# Side-chain changes in a minibinder against a molybdopterin synthase sulfur carrier subunit

A phenylalanine in the target's C-terminal tail dominated this site, with side chains from two binder helices gathered around it. The target was the molybdopterin synthase sulfur carrier subunit from Actinomycetes, and the binder was a 94-residue helical miniprotein. Nothing was tested at the bench: all structures and effects on binding were a model's predictions.

Target sequence: MTTVTVRYFAAARAAAGAEAEAIALDDGTTVAELLGMLGDRGEELARVLRRCSFLRDGVAVRDHAVMLLSGDTVDVLPPFAGG

Starting binder: SNKKKIKKELKKIVKEVKKFIKEEKDKAKTKKEAKEAKELIRKAGMLIIALEEILEGEFDINEEYFLEVFESEDKEFNKLMKKFMKANKKLRKQ

Predicted structure:
């Protein structure tokens, strides 16, 4: 079992209905799989997630195929600038 | 052009933020210091994302969101923020 913390900012916080949550995942779960699970909750969150950047422990996640490790914090960041 | 010079300055700021992250990782000795360093490192990582958005031409910052994320009491981090804000202001004038 892998447990991660997801933190939501701005429009992602509004769409998720929470500032943060702990999520229990199967070992070997990737960032992409996590984002799919979150997007499956509703169309609004799925739409917001498509515009977001993601950090894992303060480092931008470019390759969503990377595996999550227990204790990771994933930050969900809508764009800071532009629309 | 002046836009090219400002983008070079923004890239220099990215390098300074990365150096700041390395220094913060090296400083922390206790569990409390490590937790505080992690939060500051996360803010610095988010600042790199904001810098990269501006380098792509996305200069119209959402001010409320920006203040929520980047408010800090750390003096060195605030120096980096001032450099970023000055460079962004110059770019918006172009």
């Amino acid at each position: 079992m892998t447990t991660v913390t997801v933190r939501y900012f701005a429009a992602a916080r509004a769409a998720a209905g929470a500032e943060a949550e702990a999520i229990a995942l199967d070992d070997g779960t990737t960032v992409a799989e996590l984002l799919g699970m979150l997007g499956d909750r509703g169309e609004e969150l799925a739409r917001v997630l498509r515009r977001c950047s993601f950090l894992r422990d303060g480092v931008a996640v470019r390759d969503h195929a990377v595996m999550l490790l227990s204790g990771d914090t994933v930050d969900v960041l809508p764009p800071f600038a532009g629309g | 052009s002046n836009k090219k010079k400002i983008k070079k300055e923004l890239k220099k700021i990215v390098k300074e933020v990365k150096k700041f992250i390395k220094e913060e990782k090296d400083k922390a000795k206790t569990k409390k210091e490590a937790k505080e360093a992690k939060e500051l490192i996360r803010k610095a990582g988010m600042l790199i994302i904001a810098l990269e958005e501006i380098l792509e031409g996305e200069f119209d910052i959402n001010e409320e969101y920006f203040l929520e994320v980047f408010e800090s009491e750390d003096k060195e981090f605030n120096k980096l923020m001032k450099k970023f804000m000055k460079a962004n202001k110059k770019l918006r004038k172009q």

That phenylalanine, F80, met binder helices 2 and 3, which also covered target F9, L55 and L77. Salt bridges tied the binder to target R7, R13 and D75. Each round applied script-chosen changes to the template, meaning the best design so far, and was judged against it.

## Round 1: Y65→F

Binder Y65, in helix 3, lay against target F9, A10, P78 and F80 and hydrogen-bonded to the P78 backbone. Changing it to phenylalanine was predicted to weaken binding. The ring kept its other partners but lost P78 altogether, suggesting that the hydroxyl anchored it to the tail.

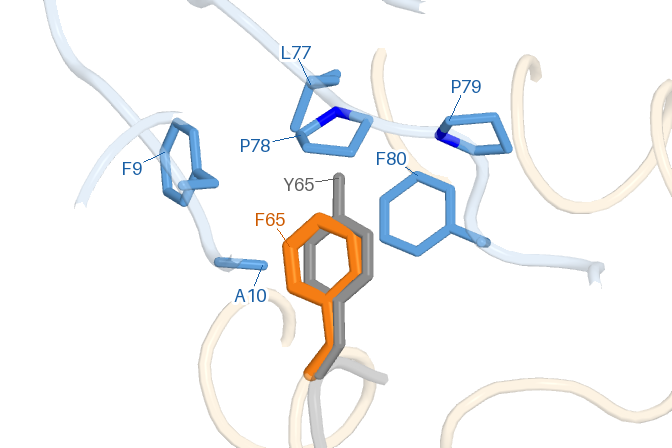
Y65→F, with the old side chain in gray, the new one in orange and target residues, including F9, P78 and F80, in blue. Throughout, dashed lines are the polar contacts of just the one model drawn; the text goes by what most predictions agree on, which may be fewer bonds.

## Round 2: Y65→V

Valine replaced the same tyrosine, removing the ring that reached target F9 and P78. The design was less likely to bind, by the model. V65 touched only target A10 and F80. Binder F66 and E68 picked up contacts nearby, but these apparently could not make up for the lost reach and hydrogen bond.

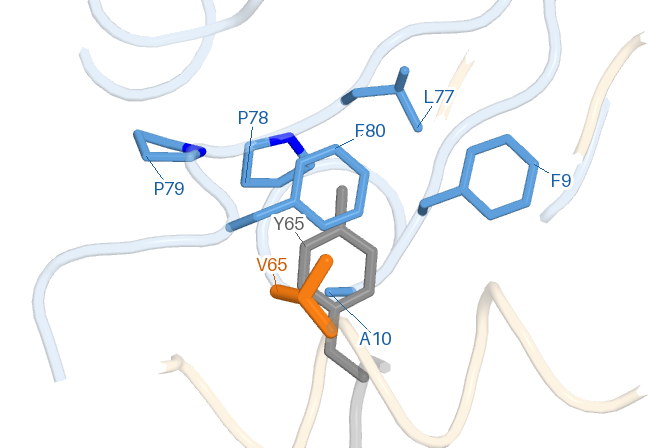
Y65→V beside target F9, A10, P78 and F80.

## Round 3: M46→A and I49→H

Both changes fell in helix 2, where M46 covered target F9, L55, D75, L77 and F80, and I49 met target S53, L55 and F80. Together they were predicted to weaken binding. A46 only grazed target L55 and G58, while H49 rested on target L55 and A60. Lost hydrophobic cover was the likely cause, though the two effects could not be separated.

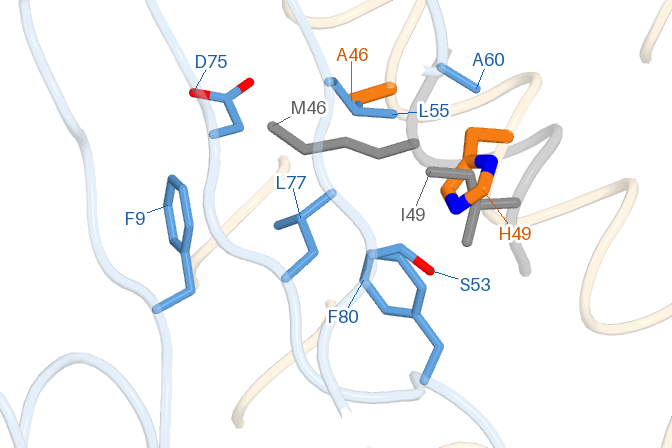
M46→A and I49→H with target F9, L55, L77 and F80.

## Round 4: F59→L and D60→E

In the loop after helix 2, F59 brushed target A81, and D60 shared a backbone hydrogen bond with target G82. Changing them to leucine and glutamate left predicted binding about the same, and the template stayed. L59 had no lasting contact, while E60 kept the bond, plausibly because it did not involve the side chain.

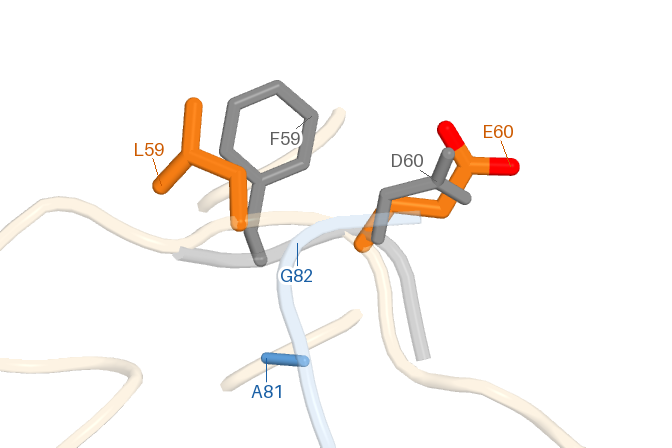
F59→L and D60→E near target A81 and G82.

## Round 5: M46→F

Phenylalanine took the place of M46, which had spanned the patch from target F9 and L55 to F80. By the model, this made the design less likely to bind. The ring retained the contacts on the target's strands but missed F80. A flexible methionine may have fitted this surface better than a rigid ring.

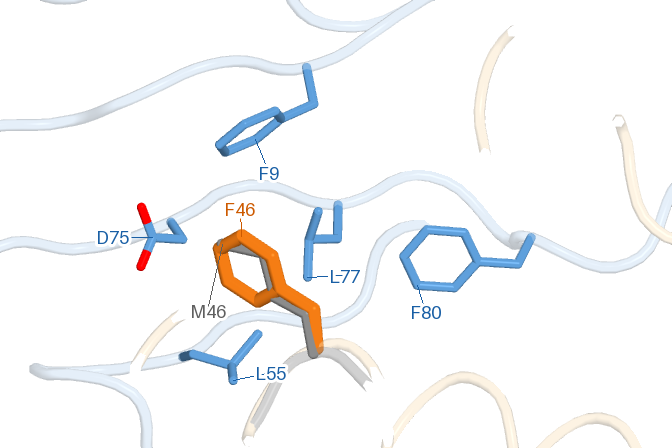
M46→F among target F9, L55, D75, L77 and F80.

## Round 6: Y65→L

Y65, the binder's link to the backbone of target P78, became leucine. This was predicted to weaken binding greatly. Leucine still touched target F9, A10, P78 and F80 but made no hydrogen bond, so nonpolar contact alone seemed insufficient. The contacts did not explain why the penalty exceeded those for phenylalanine and valine.

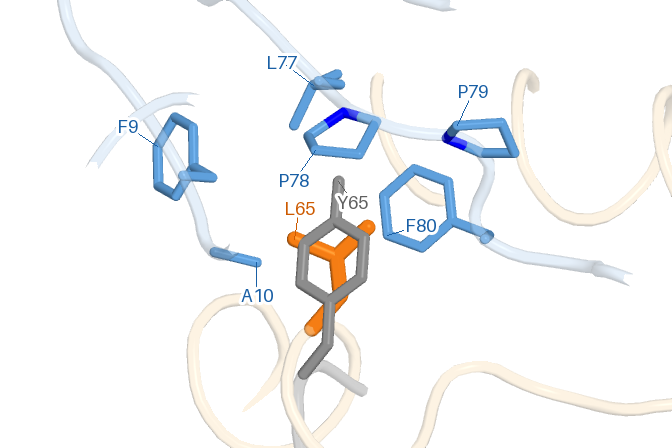
Y65→L with target F9, A10, P78 and F80.

## Round 7: E53→I

Binder E53, in helix 2, lay along target P79 and F80 and hydrogen-bonded to the backbone of F80 and A81. With isoleucine there, the design was far less likely to bind, by the model. It could not be placed reliably on the target. A carboxylate can accept hydrogen bonds from backbone amides and an isoleucine side chain cannot, so the change probably released the tail.

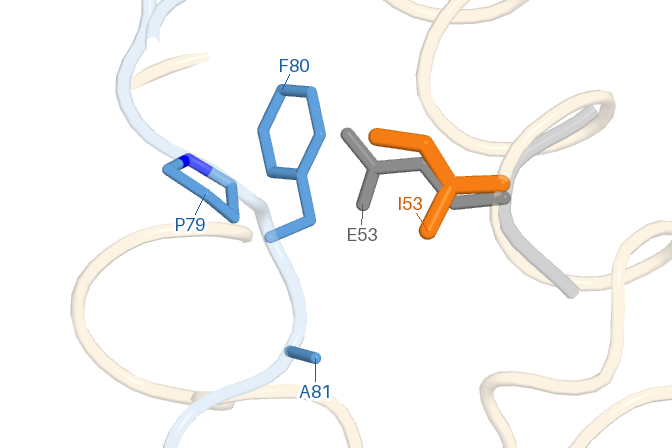
E53→I alongside target P79, F80 and A81.

## Round 8: I61→V and Y65→L

Loop residue I61, in light contact with target F80 and A81, became valine, while Y65, on target F9, A10, P78 and F80, became leucine. The pair was predicted to weaken binding. L65 now touched only target F80, which V61 skimmed, and the missing tyrosine bond was again a likely cause. The setback was smaller than with Y65→L alone, for no reason evident in the contacts.

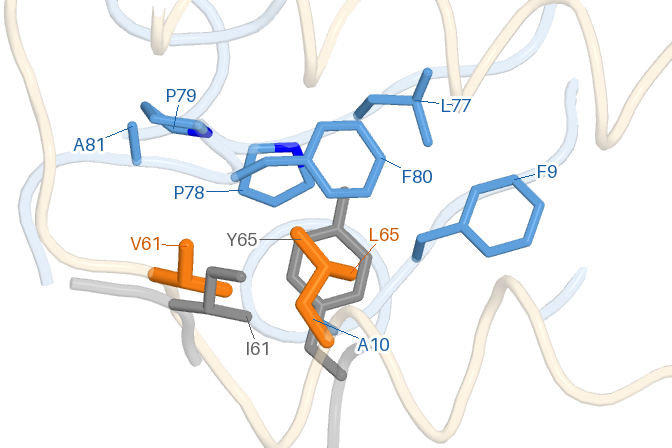
I61→V and Y65→L near target F9, P78, F80 and A81.

## Round 9: N88→E

N88, in helix 4, had no persistent contact with the target. Glutamate there was predicted to strengthen binding, and this design became the template. E88 did not engage the target either, although the backbone bond to target G82 moved from binder D60 to F59. Glutamate might have stabilized its lysine-rich helix, but the contacts gave no clear explanation.

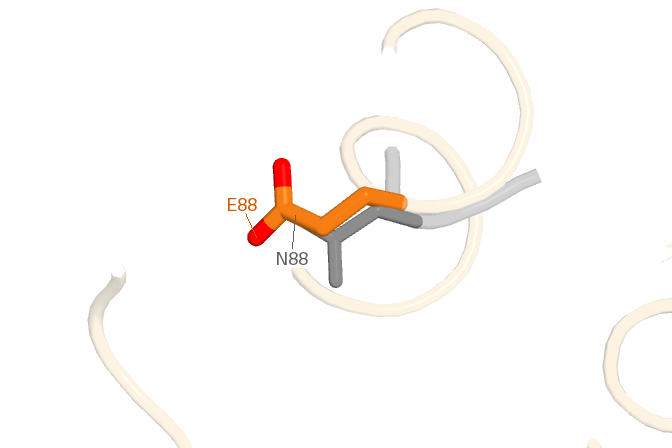
N88→E, with no target residue close enough to draw.

## Round 10: E53→R

Arginine reversed the charge of binder E53, which had held the backbone of target F80 and A81. The model rated the result less likely to bind. R53 bonded instead to target S53 and the backbone of L77 and P78, while binder I49 lost target F80 and binder F59 lost its bond to G82. As a hydrogen-bond donor, arginine apparently found other partners without replacing the glutamate's hold on the tail.

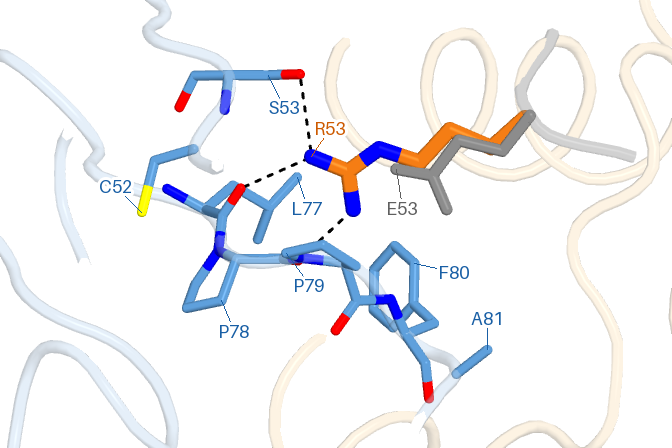
Binder E53→R with target S53, L77, P78, F80 and A81.

## Round 11: A50→V and Y65→R

A50, in helix 2 against target F80, grew to valine, and Y65, bonded to target P78, became arginine. These changes were predicted to weaken binding sharply. No dependable bound arrangement emerged. Valine may have crowded F80, or arginine may have suited the largely nonpolar site poorly; neither was tried alone.

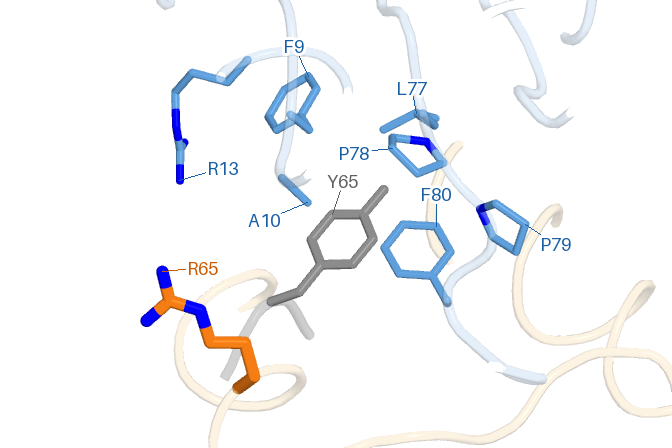
Y65→R laid onto the earlier design's pose, with target F9, R13, P78 and F80.

## Round 12: T30→S and V69→A

T30, a loop residue without a regular target partner, became serine, and V69, which touched target F9 and F80 from helix 3, became alanine. The design was more likely to bind, by the model, and both changes joined N88→E in the template. A69 still met both rings, binder M46 traded target D75 for F80, and the bond to target G82 returned to binder D60. Alanine may have allowed a closer fit or a steadier helix, but a contribution from S30 could not be excluded.

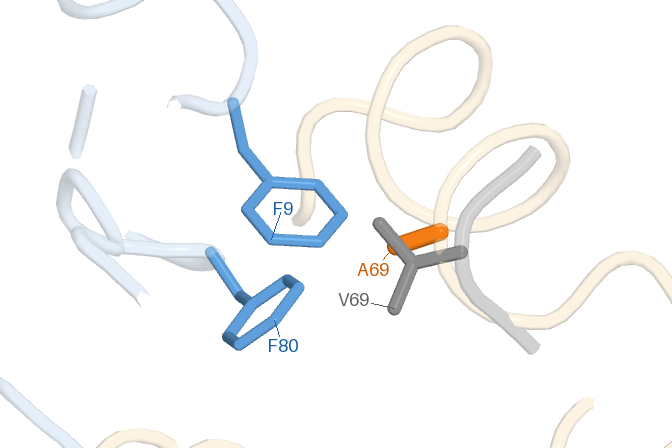
V69→A beside target F9 and F80.

## Round 13: F66→Y

F66, in helix 3, only grazed target F80. Adding a hydroxyl to make tyrosine was predicted to weaken binding greatly. Y66 held no stable contact, and binder M46 lost F80, although binder K38 gained a salt bridge to target D57. The hydroxyl perhaps disturbed the nonpolar packing that shaped the pocket for F80.

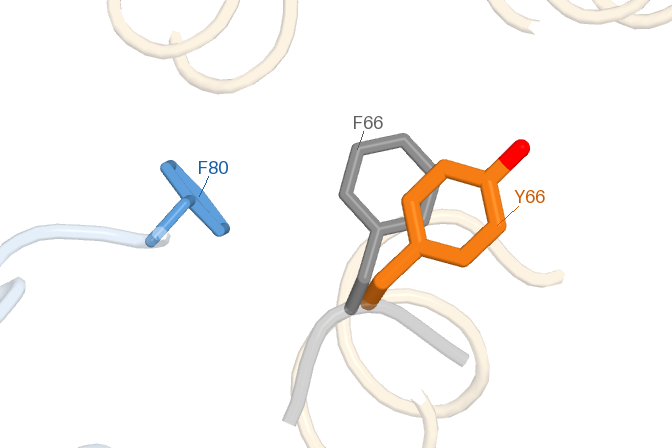
F66→Y near target F80.

## Round 14: I61→R

Arginine replaced I61, at the fringe of target F80 and A81. By the model, the design became much less likely to bind. R61 still brushed F80, but binder A69 lost target F9, and a salt bridge that the template made between binder E52 and target R62 disappeared. Isoleucine may have supported the loop in a way a long, charged side chain could not.

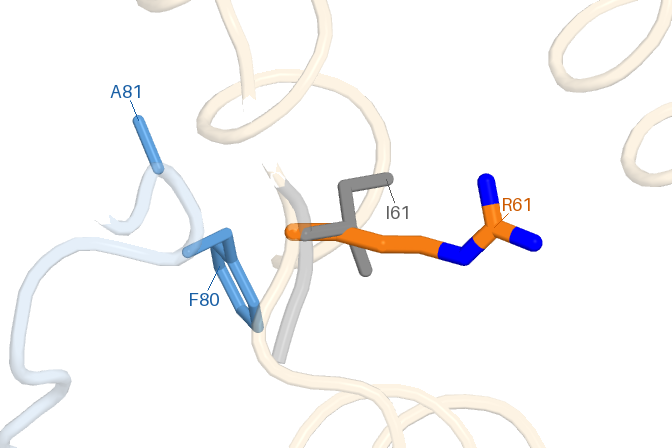
I61→R next to target F80 and A81.

## Round 15: I61→K

The same isoleucine, lightly touching target F80 and A81, became lysine. The change was predicted to weaken binding severely. K61 skimmed F80, and binder A69 again lost target F9. This shared loss suggested that a positive side chain here unsettled the seating of helix 3.

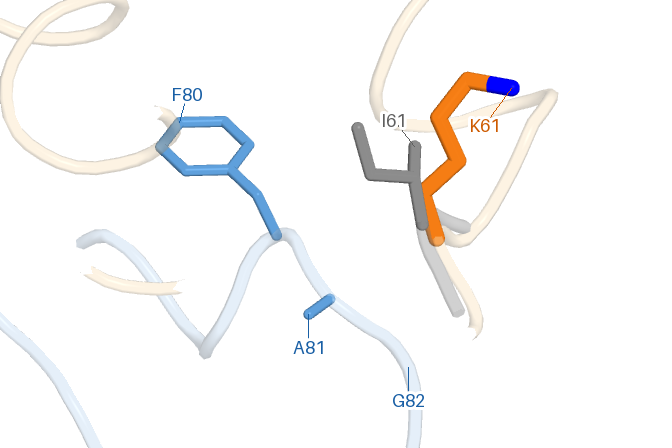
I61→K with target F80, A81 and G82.

## Round 16: E39→Y and Y65→H

E39, in helix 2 and salt-bridged to target R7, became tyrosine, while Y65, on target F9, A10, P78 and F80, became histidine. The model found this design far less likely to bind. It yielded no trustworthy complex. Tyrosine could not keep the salt bridge, and histidine may have fallen short of P78, but their shares of the loss remained unknown.

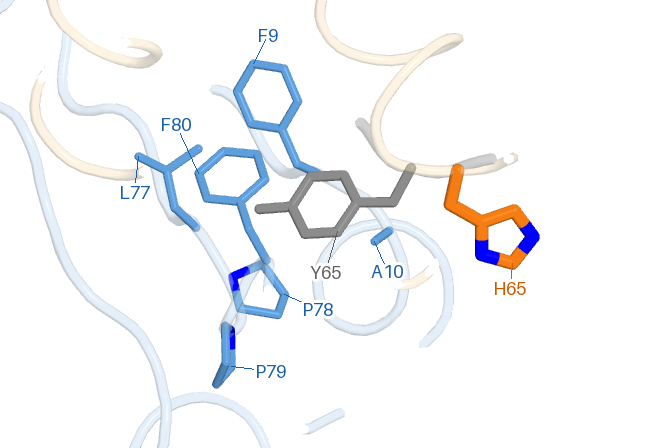
Y65→H laid onto the earlier design's pose, with target F9, A10, P78 and F80.

## Round 17: I21→A

I21, in helix 1, made no sustained contact with the target. Trimming it to alanine was predicted to strengthen binding, and the change entered the template. A21 also lacked a target partner, so the contacts left the gain unexplained; an adjustment within the binder's fold was one possibility.

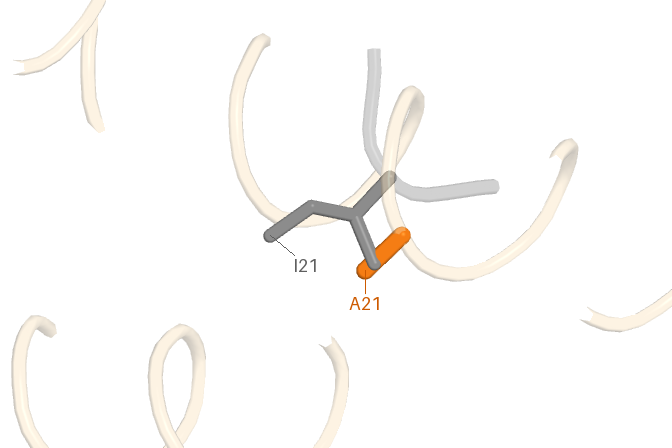
I21→A, with no target residue near enough to show.

## The design with I21→A, T30→S, V69→A and N88→E

Best design overall: SNKKKIKKELKKIVKEVKKFAKEEKDKAKSKKEAKEAKELIRKAGMLIIALEEILEGEFDINEEYFLEAFESEDKEFNKLMKKFMKAEKKLRKQ

This design was far more likely to bind than the starting one, by the model, and its interface was predicted with confidence. Of the retained changes, only V69→A touched the target.

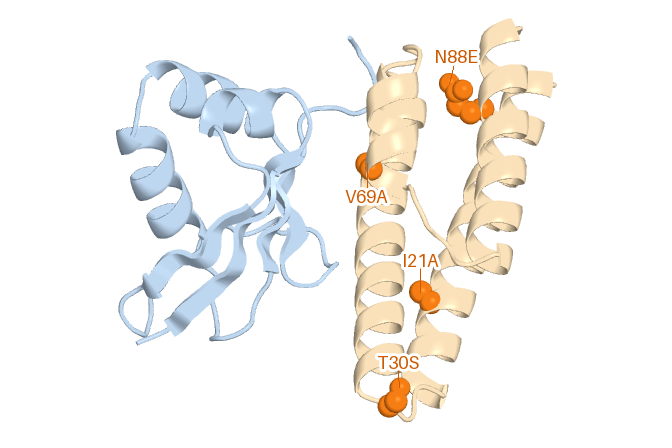
The whole final complex, with the target pale blue, the binder pale orange and side chains that differ from the start as orange spheres.

## What the predictions favored

The predictions favored a binder that enclosed target F80 in nonpolar side chains while hydrogen-bonding to the tail's backbone. That meant tyrosine at binder position 65 for target P78, glutamate at 53 for target F80 and A81, and a backbone bond from binder N62 to F80. Flexible M46 and hydrophobic I49 covered the target's strands, while small A50 and A69 and aromatic F70 lined the pocket. Around them, binder E39, R42, E52 and E68 paired with target R7, D75, R62 and R13, respectively, although none of those binder residues was changed alone.

The model disfavored every replacement tried for binder Y65, E53 and M46, as well as a positive charge at 61 and a hydroxyl at 66, despite how little those last two positions touched the target. The favored designs kept all of these residues and differed mostly at positions outside the interface.